# Design review: a minibinder for purine nucleoside phosphorylase

The target is purine nucleoside phosphorylase.

Target sequence: MDSVLVSACLRGVPCRFDGRAKASAEVDAAVAGRDVVSFCPEAAGGLPTPRRPAELVGGDGHDVLDGGARVVEDTGRDVTAAFVAGAHRALAAARASGCTEALLMPRSPSCGRGAVHDGSFGGELVAGDGVTAALFERNGIRVRPAPGA

Starting binder sequence: NEKEKARELFEILFELFKEGPEKYKDNPEDGYGLANNMFRSAVETGVYDVSDEEIQTVKDFLESLPDSDDPYVQRVRKAAKEFLSKVEKHRQ

Predicted complex (target, then binder):
């Protein structure tokens, strides 16, 4: 049976940076009848809940994976290693369960697909992918932004 | 504990780094990026209590790098050398 990986906060796990969940009826409907792997890459990278908001700086998730960009908290703390480690743990979990698809949290520096914040902490968006989304696409796991999020 | 968390992250990335040459043989820059992130993080957080085997693995990696002006190769070579230098100083 084909499984789908879903950002854990969309399945009701309170693992967002602010300690909240973002449960989504649309996500529940989209995965009805499928095996779901719930996963939070940021938590898997050892980041606490709650934690400071973070944004991509110097490029998107592809640039982070290439070693040229960073993930930085609003205090200036560099959390790139945690994001990279968490992304690889997410990939391992997806592969262990045979996932070829993931529904990830939009605009997140880890999970964003197609749009991410620009590193100013001002609410601005630019085209790009989060670290986990980029790693998944590089490894044949199709990433879709979760509906209704 | 910040130091304990930094060591755990290093261990996670180091296992991935060891697998990198085989896993990324067709796309070596992916492996260089991972290694660069690992070395930079270790230097920034002070993770220098590493084994002789870990040190040798990094030395073997450094010797395996192509003789290239490619920015990805130059960046990771610099990061590896800095990491090894800090580890050697720490052991004195």
């Amino acid at each position: 049976m084909d499984s789908v990986l879903v950002s854990a906060c969309l399945r009701g796990v309170p693992c967002r940076f602010d300690g909240r969940a973002k449960a989504s009826a649309e996500v529940d409907a989209a995965v009805a009848g499928r095996d779901v792997v719930s996963f939070c890459p940021e938590a898997a990278g050892g980041l606490p809940t709650p934690r400071r908001p973070a944004e991509l700086v110097g490029g998107d998730g592809h640039d982070v994976l290439d070693g040229g960009a960073r993930v930085v908290e609003d205090t200036g703390r560099d959390v790139t290693a945690a994001f990279v480690a968490g992304a690889h743990r997410a990939l391992a979990a997806a592969r262990a369960s045979g996932c070829t698809e993931a529904l990830l949290m939009p605009r997140s520096p880890s999970c964003g697909r197609g749009a991410v914040h620009d590193g100013s902490f001002g609410g601005e968006l630019v085209a790009g992918d989060g670290v986990t989304a980029a790693l998944f696409e590089r490894n044949g796991i199709r990433v879709r932004p979760a509906p209704g999020a | 504990n910040e130091k304990e968390k930094a060591r755990e992250l290093f261990e996670i990335l180091f296992e991935l780094f060891k697998e990198g040459p085989e896993k990324y043989k067709d796309n070596p820059e992916d492996g260089y990026g991972l290694a660069n992130n690992m070395f930079r993080s270790a230097v920034e957080t002070g993770v220098y209590d590493v084994s002789d085997e870990e040190i040798q693995t990094v030395k073997d990696f450094l010797e395996s790098l192509p003789d290239s002006d490619d920015p990805y190769v130059q960046r990771v070579r610099k990061a590896a050398k800095e990491f090894l230098s800090k580890v050697e100083k720490h052991r004195q």

All structures and outcomes here come from a computational model and, though plausible, have not been checked by experiment.

## 1. p.Glu44Gln

Binder Glu44, on helix 2, forms a salt bridge with target Arg70 while sitting near the like charge of target Asp78. Predicted affinity falls with this swap, so the starting sequence remains the working design.

Gln44 rests against target Asp78. Binder Arg40 gains a salt bridge to that aspartate but loses its hydrogen bond to the target's Gly67 backbone. The two lost interactions probably outweigh the new bridge and the relief from repulsion.

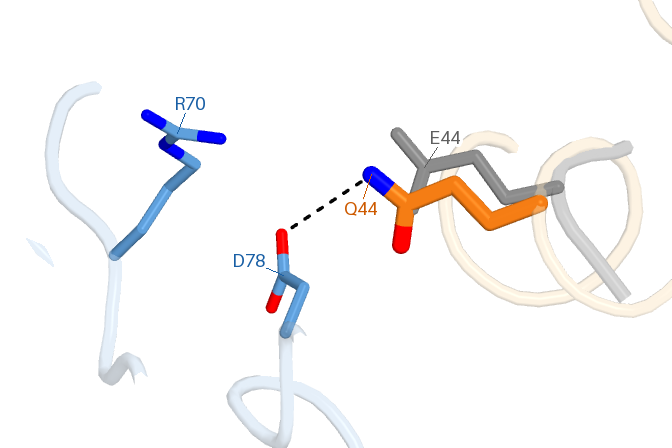
The p.Glu44Gln swap beside target Arg70 and Asp78, with the old side chain gray, the new one orange and target residues blue. The close-ups each come from a single predicted structure, whose polar contacts are dashed; the discussion ignores those that don't recur across predictions.

## 2. p.Leu9Met + p.Leu34Tyr

Binder Leu9, on helix 1, lies against target Ala81 and Ala82, while Leu34, on helix 2, grazes target Leu65, Val84 and His88. Predicted affinity falls sharply, and the model cannot place the binder reliably. Flexible methionine may fit the alanines less well, or tyrosine may crowd its surroundings; this variant cannot separate the two.

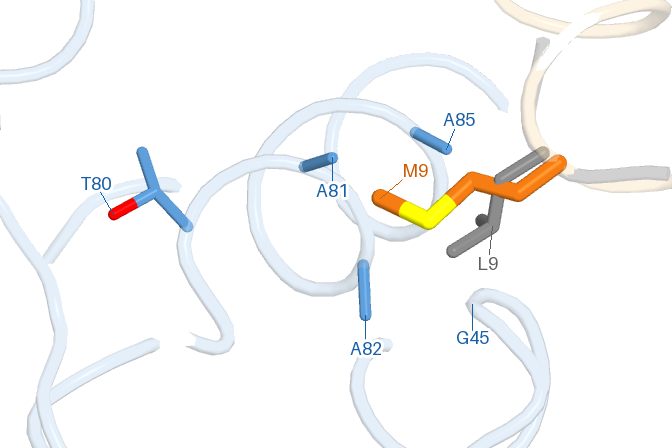
The p.Leu9Met swap overlaid on the earlier pose, with target Gly45, Thr80, Ala81, Ala82 and Ala85.

## 3. p.Lys5Tyr + p.Ser41Asp

Binder Lys5 (helix 1) and Ser41 (helix 2) make only glancing contact with target Gly46 and Ala81, respectively. The pair brings a large fall in predicted affinity, and no dependable binding mode emerges. Such light contacts explain little, although putting a carboxylate beside a nonpolar alanine could be costly.

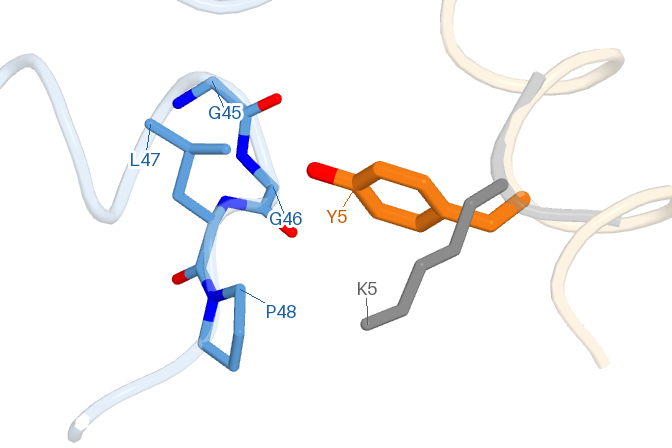
The p.Lys5Tyr swap overlaid on the earlier pose, with target Gly45, Gly46, Leu47 and Pro48.

## 4. p.Leu13Ile

On binder helix 1, Leu13 covers target Ala81 and Ala85. Predicted affinity falls steeply, leaving the binder's position uncertain. Isoleucine matches leucine in size but branches closer to the backbone, which suggests that this patch selects for shape as well as hydrophobicity.

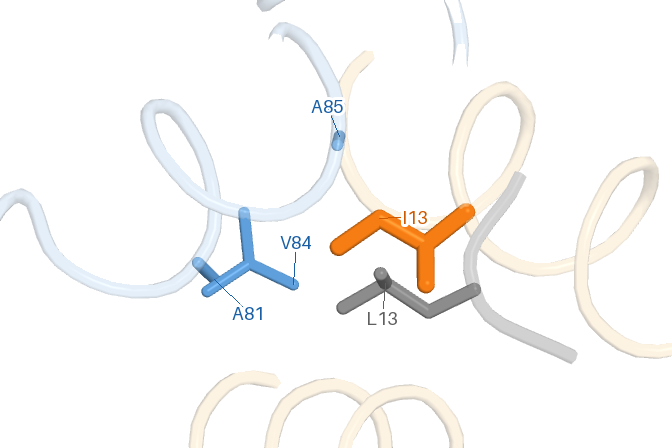
The p.Leu13Ile swap near target Ala81, Val84 and Ala85.

## 5. p.Thr57Ala + p.Val76Ala

Neither binder Thr57 (helix 3) nor Val76 (helix 4) keeps consistent contact with the target. Predicted affinity rises greatly, and both swaps enter the working design.

The alanines also stay off the interface, but contacts shift elsewhere. Binder Leu16 now reaches target Ala85 and Arg89, and binder Lys23 gains a backbone hydrogen bond with target Arg95. Binder Asp30 is no longer close to the like charge of target Asp66. In exchange, binder Leu13 loses target Ala81, and binder Asn36 loses its hydrogen bond to the target's Gly67 backbone.

Alanine favors helices more than threonine or valine does, so the binder may settle into a better-fitting shape. Neither swap can be credited alone.

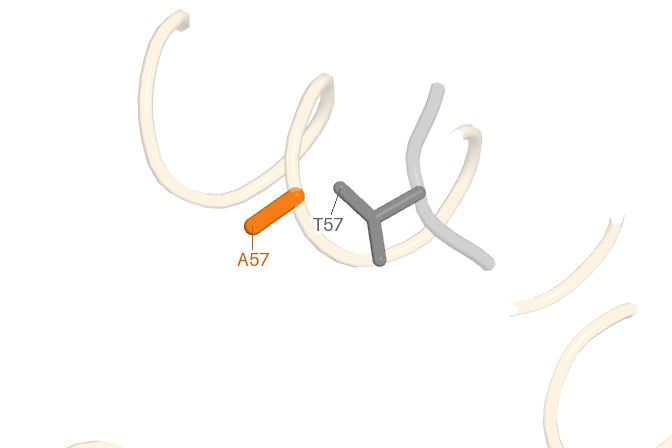
The p.Thr57Ala swap, with no target residue close enough to draw.

## 6. p.Ile12Glu

Binder Ile12, on helix 1, leans against target Arg89. With glutamate there, predicted affinity falls heavily and the model finds no convincing complex. Although glutamate could in principle pair with arginine, this position appears to benefit more from nonpolar contact, perhaps along the arginine's hydrocarbon stem.

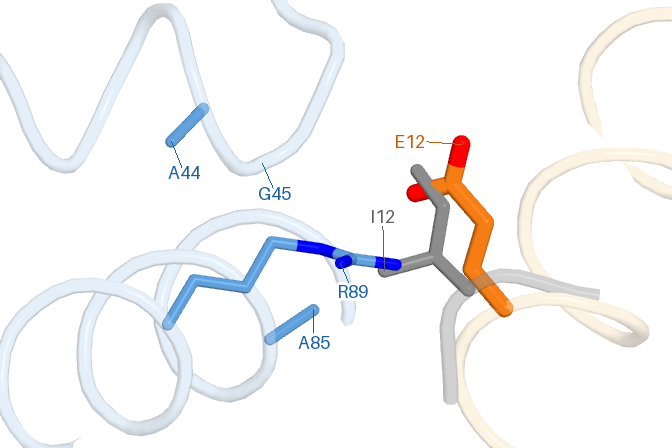
The p.Ile12Glu swap near target Ala44, Gly45, Ala85 and Arg89.

## 7. p.Leu9Val + p.Leu16Asn

Along binder helix 1, Leu9 meets target Ala81 and Ala82, and Leu16 meets target Ala85, His88 and Arg89. Predicted affinity falls far below that of the working design, with no reliable placement. Valine is shorter than leucine and asparagine is polar, so both ends of a hydrophobic strip may be weakened.

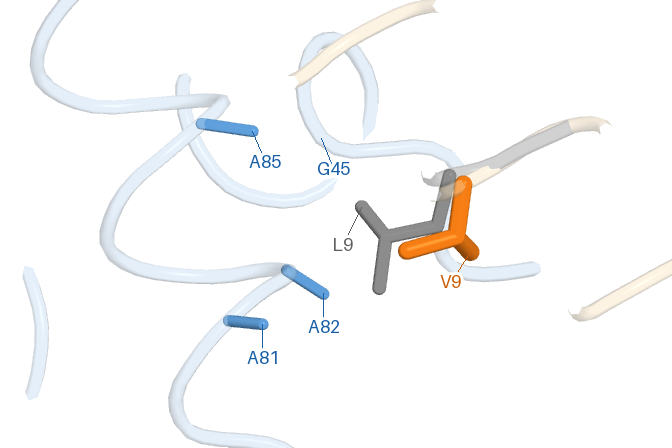
The p.Leu9Val swap overlaid on the earlier pose, with target Gly45, Ala81, Ala82 and Ala85.

## 8. p.Leu13Val + p.Leu16Thr

Binder Leu13 and Leu16 share target Ala85, with Leu16 extending to target His88 and Arg89. The result is a steep fall in predicted affinity and an unresolved binding mode. Both replacements are shorter and beta-branched. Their effects are entangled, but poor tolerance of beta-branching at position 13 would also fit variant 4.

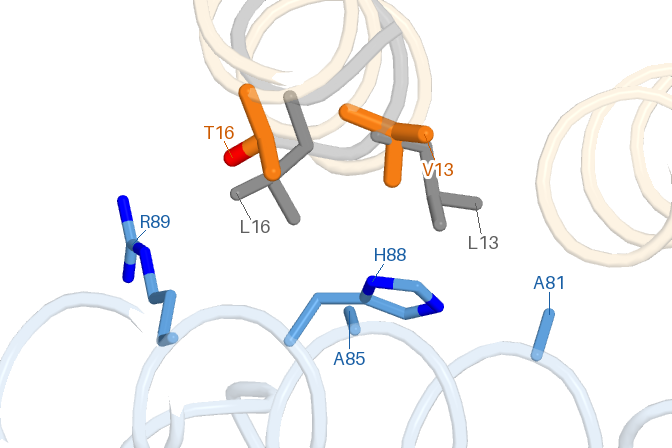
The p.Leu13Val + p.Leu16Thr swaps overlaid on the earlier pose, with target Ala81, Ala85, His88 and Arg89.

## 9. p.Leu13Phe + p.Glu44Asp

Binder Leu13 touches target Ala85, and binder Glu44 pairs with target Arg70 near Asp78. Predicted affinity falls by a wide margin.

Phe13 spreads across target Ala81, Val84 and Ala85, whereas the shorter Asp44 holds no lasting contact. Binder Leu16 loses target Ala85, and binder Asn37 and Arg40 lose their hydrogen bonds to the target backbone at Val64 and Gly67. The ring may pry neighboring contacts apart, the missing salt bridge may loosen helix 2, or both.

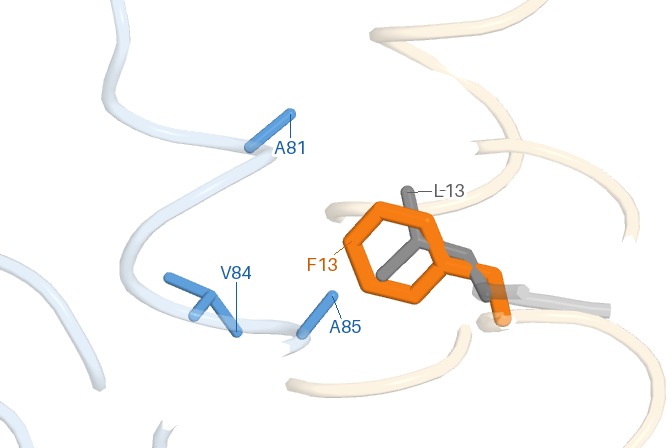
The p.Leu13Phe swap near target Ala81, Val84 and Ala85.

## 10. p.Asn37Leu

Binder Asn37, on helix 2, hydrogen-bonds to the backbone of target Val64 and sits against target Val84. This single swap makes predicted affinity fall sharply, and the docking becomes uncertain. Leucine is similar in shape but has no amide, so the hydrogen bond is the likely missing piece.

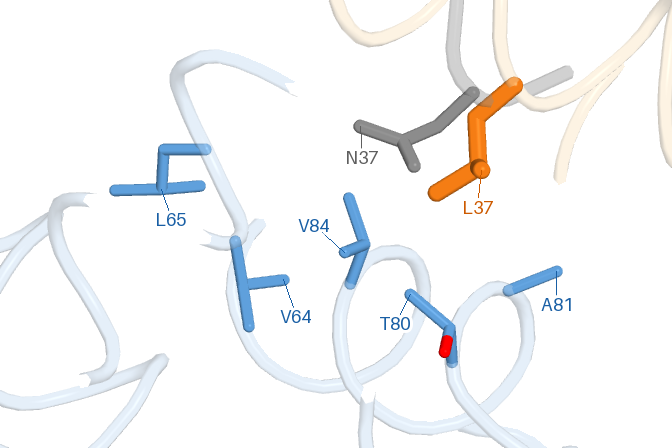
The p.Asn37Leu swap near target Val64, Leu65, Thr80, Ala81 and Val84.

## 11. p.Ile12Val + p.Leu13Tyr

These neighbors on binder helix 1 contact target Arg89 and Ala85, respectively. Predicted affinity falls greatly, and the model settles on no trustworthy arrangement. Valine trims the nonpolar surface at position 12, while tyrosine brings bulk and a hydroxyl to a spot that seems suited to leucine. Either could be responsible.

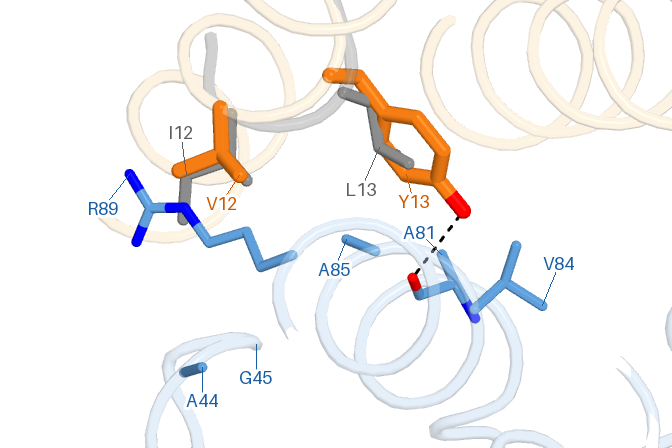
The p.Ile12Val + p.Leu13Tyr swaps near target Ala44, Gly45, Ala81, Val84, Ala85 and Arg89.

## 12. p.Asn36Val + p.Tyr72Trp

In the working design, Asn36 on helix 2 only brushes target Gly67, while Tyr72 on helix 4 lies against target Asp66 and hydrogen-bonds to it. Predicted affinity rises, and both swaps are carried forward.

Val36 still just skims the glycine, and Trp72 keeps contact with the aspartate without the hydrogen bond. The contacts do not explain the gain. The broader indole ring may cover this target loop better, but neither swap is tested alone.

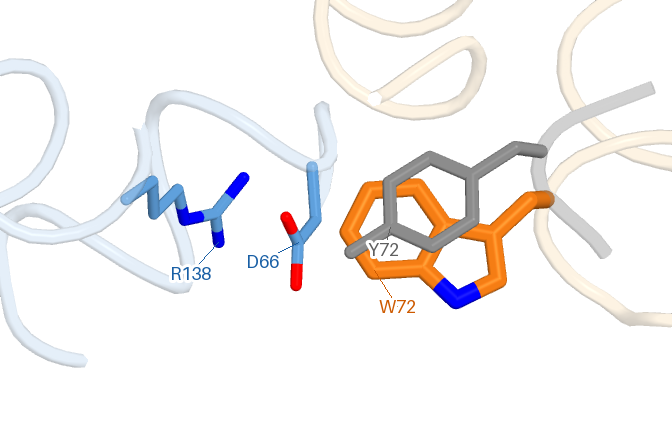
The p.Tyr72Trp swap near target Asp66 and Arg138.

## 13. p.Leu9Ala + p.Asp30Trp

Binder Leu9 covers target Ala81 and Ala82. Binder Asp30, on helix 2, touches target Leu135, forms a salt bridge with target Arg138 and hydrogen-bonds to target Asn139. A large fall in predicted affinity follows, with no credible bound position. Alanine probably leaves a gap, and tryptophan cannot replace the aspartate's charge pairing; their separate costs are unknown.

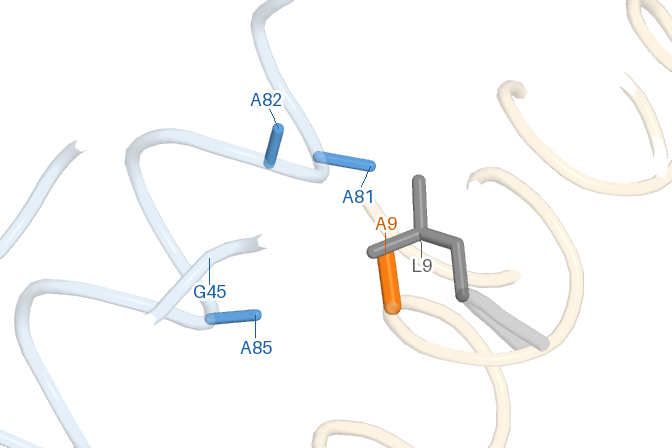
The p.Leu9Ala swap near target Gly45, Ala81, Ala82 and Ala85.

## 14. p.Leu34Val + p.Asn37Leu

On binder helix 2, Leu34 now rests on target His88, while Asn37 bonds to the target's Val64 backbone and touches its Val84. Predicted affinity falls steeply, and the complex is poorly defined. Since p.Asn37Leu does similar damage alone in variant 10, this says little about valine at position 34.

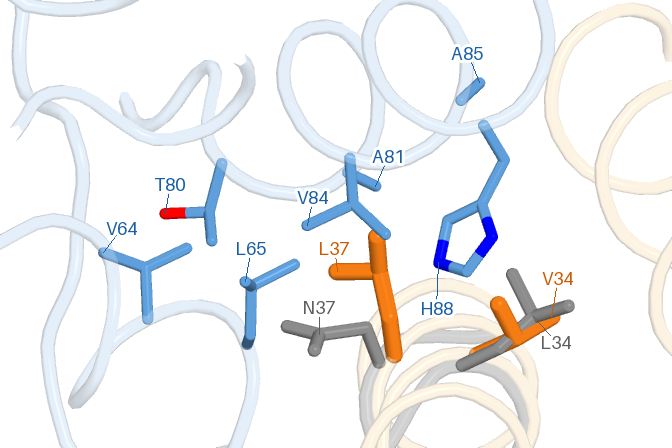
The p.Leu34Val + p.Asn37Leu swaps overlaid on the earlier pose, with target residues including Val64, Leu65, Val84 and His88.

## 15. p.Leu16Phe + p.Asn37Met

Binder Leu16 nestles among target Ala85, His88 and Arg89, and binder Asn37 engages target Val64 and Val84. Here predicted affinity falls heavily, and the binder's placement is in doubt. Like leucine, methionine cannot donate a side-chain hydrogen bond, which fits a need for the amide at position 37. Crowding by Phe16 may also contribute.

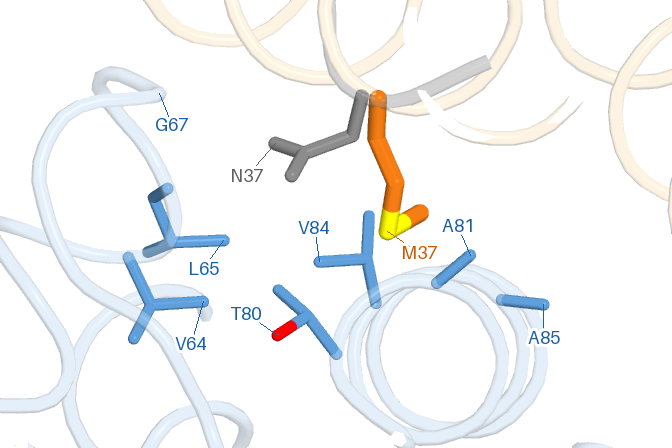
The p.Asn37Met swap overlaid on the earlier pose, with target residues including Val64, Leu65, Gly67 and Val84.

## 16. p.Leu34Gln + p.Arg40Ala

Binder Leu34 contacts target His88. Binder Arg40, also on helix 2, hydrogen-bonds to the target's Gly67 backbone and lies against target Arg70 despite their shared charge. Predicted affinity falls sharply.

The binder adopts a different pose, with Gln34 grazing target Gly46, Pro48 and Thr49, and Ala40 touching target Pro14. Removing a hydrophobic contact and a hydrogen bond together probably leaves too little to hold helix 2 in place.

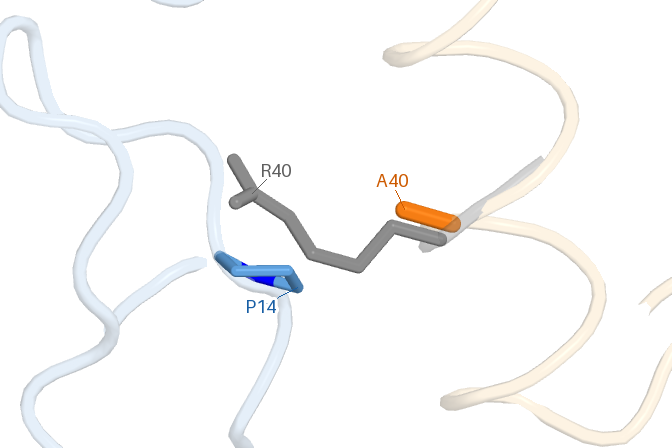
The p.Arg40Ala swap near target Pro14, with the old binder overlaid on the new pose.

## 17. p.Glu2Ile

Binder Glu2, at the start of helix 1, forms a salt bridge with target Arg77. The swap causes a large fall in predicted affinity, and no clear binding mode remains. Isoleucine cannot make that charge pair, which may secure this end of the helix. Losing a negative charge at the helix's N-terminus could also destabilize it.

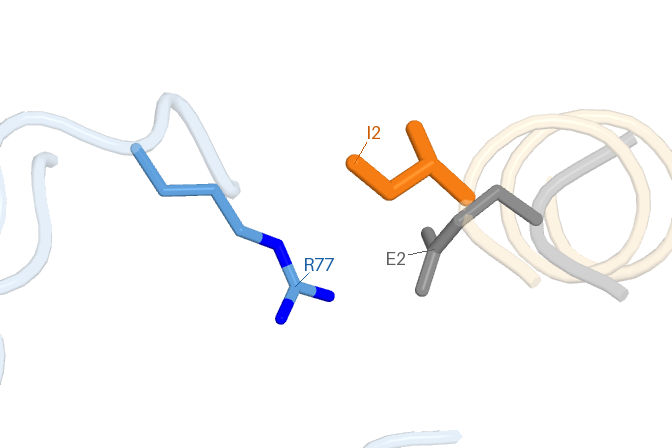
The p.Glu2Ile swap near target Arg77.

## 18. p.Lys23Phe

Binder Lys23, at the far end of helix 1, makes a backbone hydrogen bond with target Arg95. Predicted affinity rises, and the swap joins the working design.

Phe23 keeps that bond and adds contact with target Leu91, Ala92 and Arg95. The ring probably helps by extending the hydrophobic strip along the target helix, and it also removes a positive charge near the arginine.

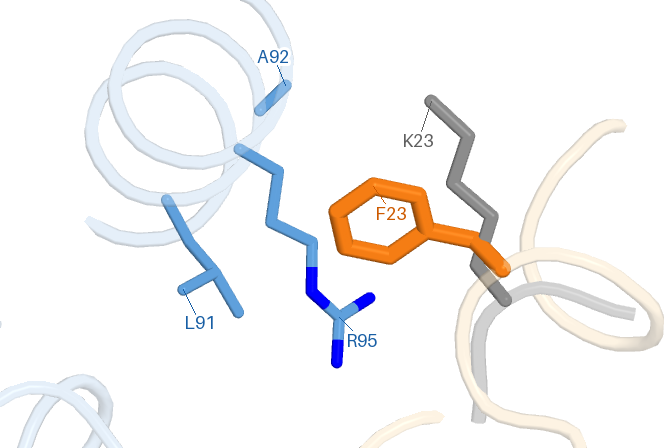
The p.Lys23Phe swap near target Leu91, Ala92 and Arg95.

## The resulting design

Variant 18 is the best overall, with predicted affinity far above the start and a confidently modelled interface. It carries p.Lys23Phe + p.Asn36Val + p.Thr57Ala + p.Tyr72Trp + p.Val76Ala.

Final binder sequence: NEKEKARELFEILFELFKEGPEFYKDNPEDGYGLAVNMFRSAVETGVYDVSDEEIQAVKDFLESLPDSDDPWVQRARKAAKEFLSKVEKHRQ

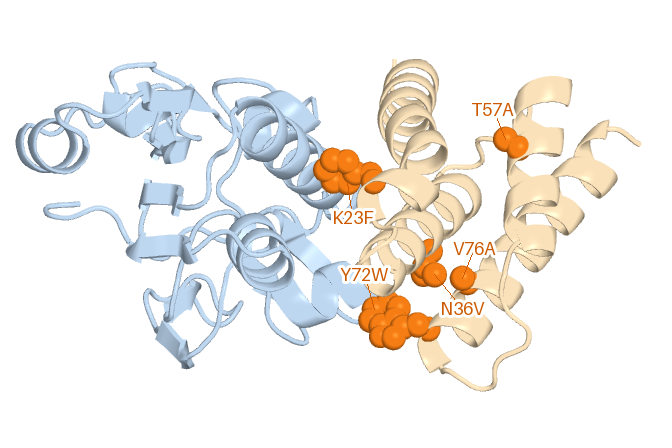
The whole final complex, with the target pale blue, the binder pale orange and side chains that differ from the start as orange spheres.

## What this target wants from a binder

The predictions favor a hydrophobic face on binder helix 1, formed by Leu9, Ile12, Leu13, Leu16 and Phe23, running along the target helix from Ala81 to Arg95. Single swaps support a nonpolar residue at 12, leucine's shape at 13 and phenylalanine at 23, while the evidence for 9 and 16 comes only from pairs. Binder Tyr24 and Leu34 add contact at target His88.

Around that face, the model favors polar side chains with specific partners. Binder Asn37 and Arg40 hydrogen-bond to the target backbone at Val64 and Gly67. Binder Glu2, Asp30 and Glu44 pair with target Arg77, Arg138 and Arg70, respectively. Of these, positions 2, 37 and 44 are tested individually. Alanines at binder positions 57 and 76 are favored as a pair despite lying off the interface, and Val36 is favored together with Trp72.

The predictions argue against shortening or reshaping the central leucines, placing glutamate at 12, making 37 hydrophobic, or removing the acids that face target arginines. Added bulk is best supported at position 23, where it extends the interface and preserves the existing backbone hydrogen bond.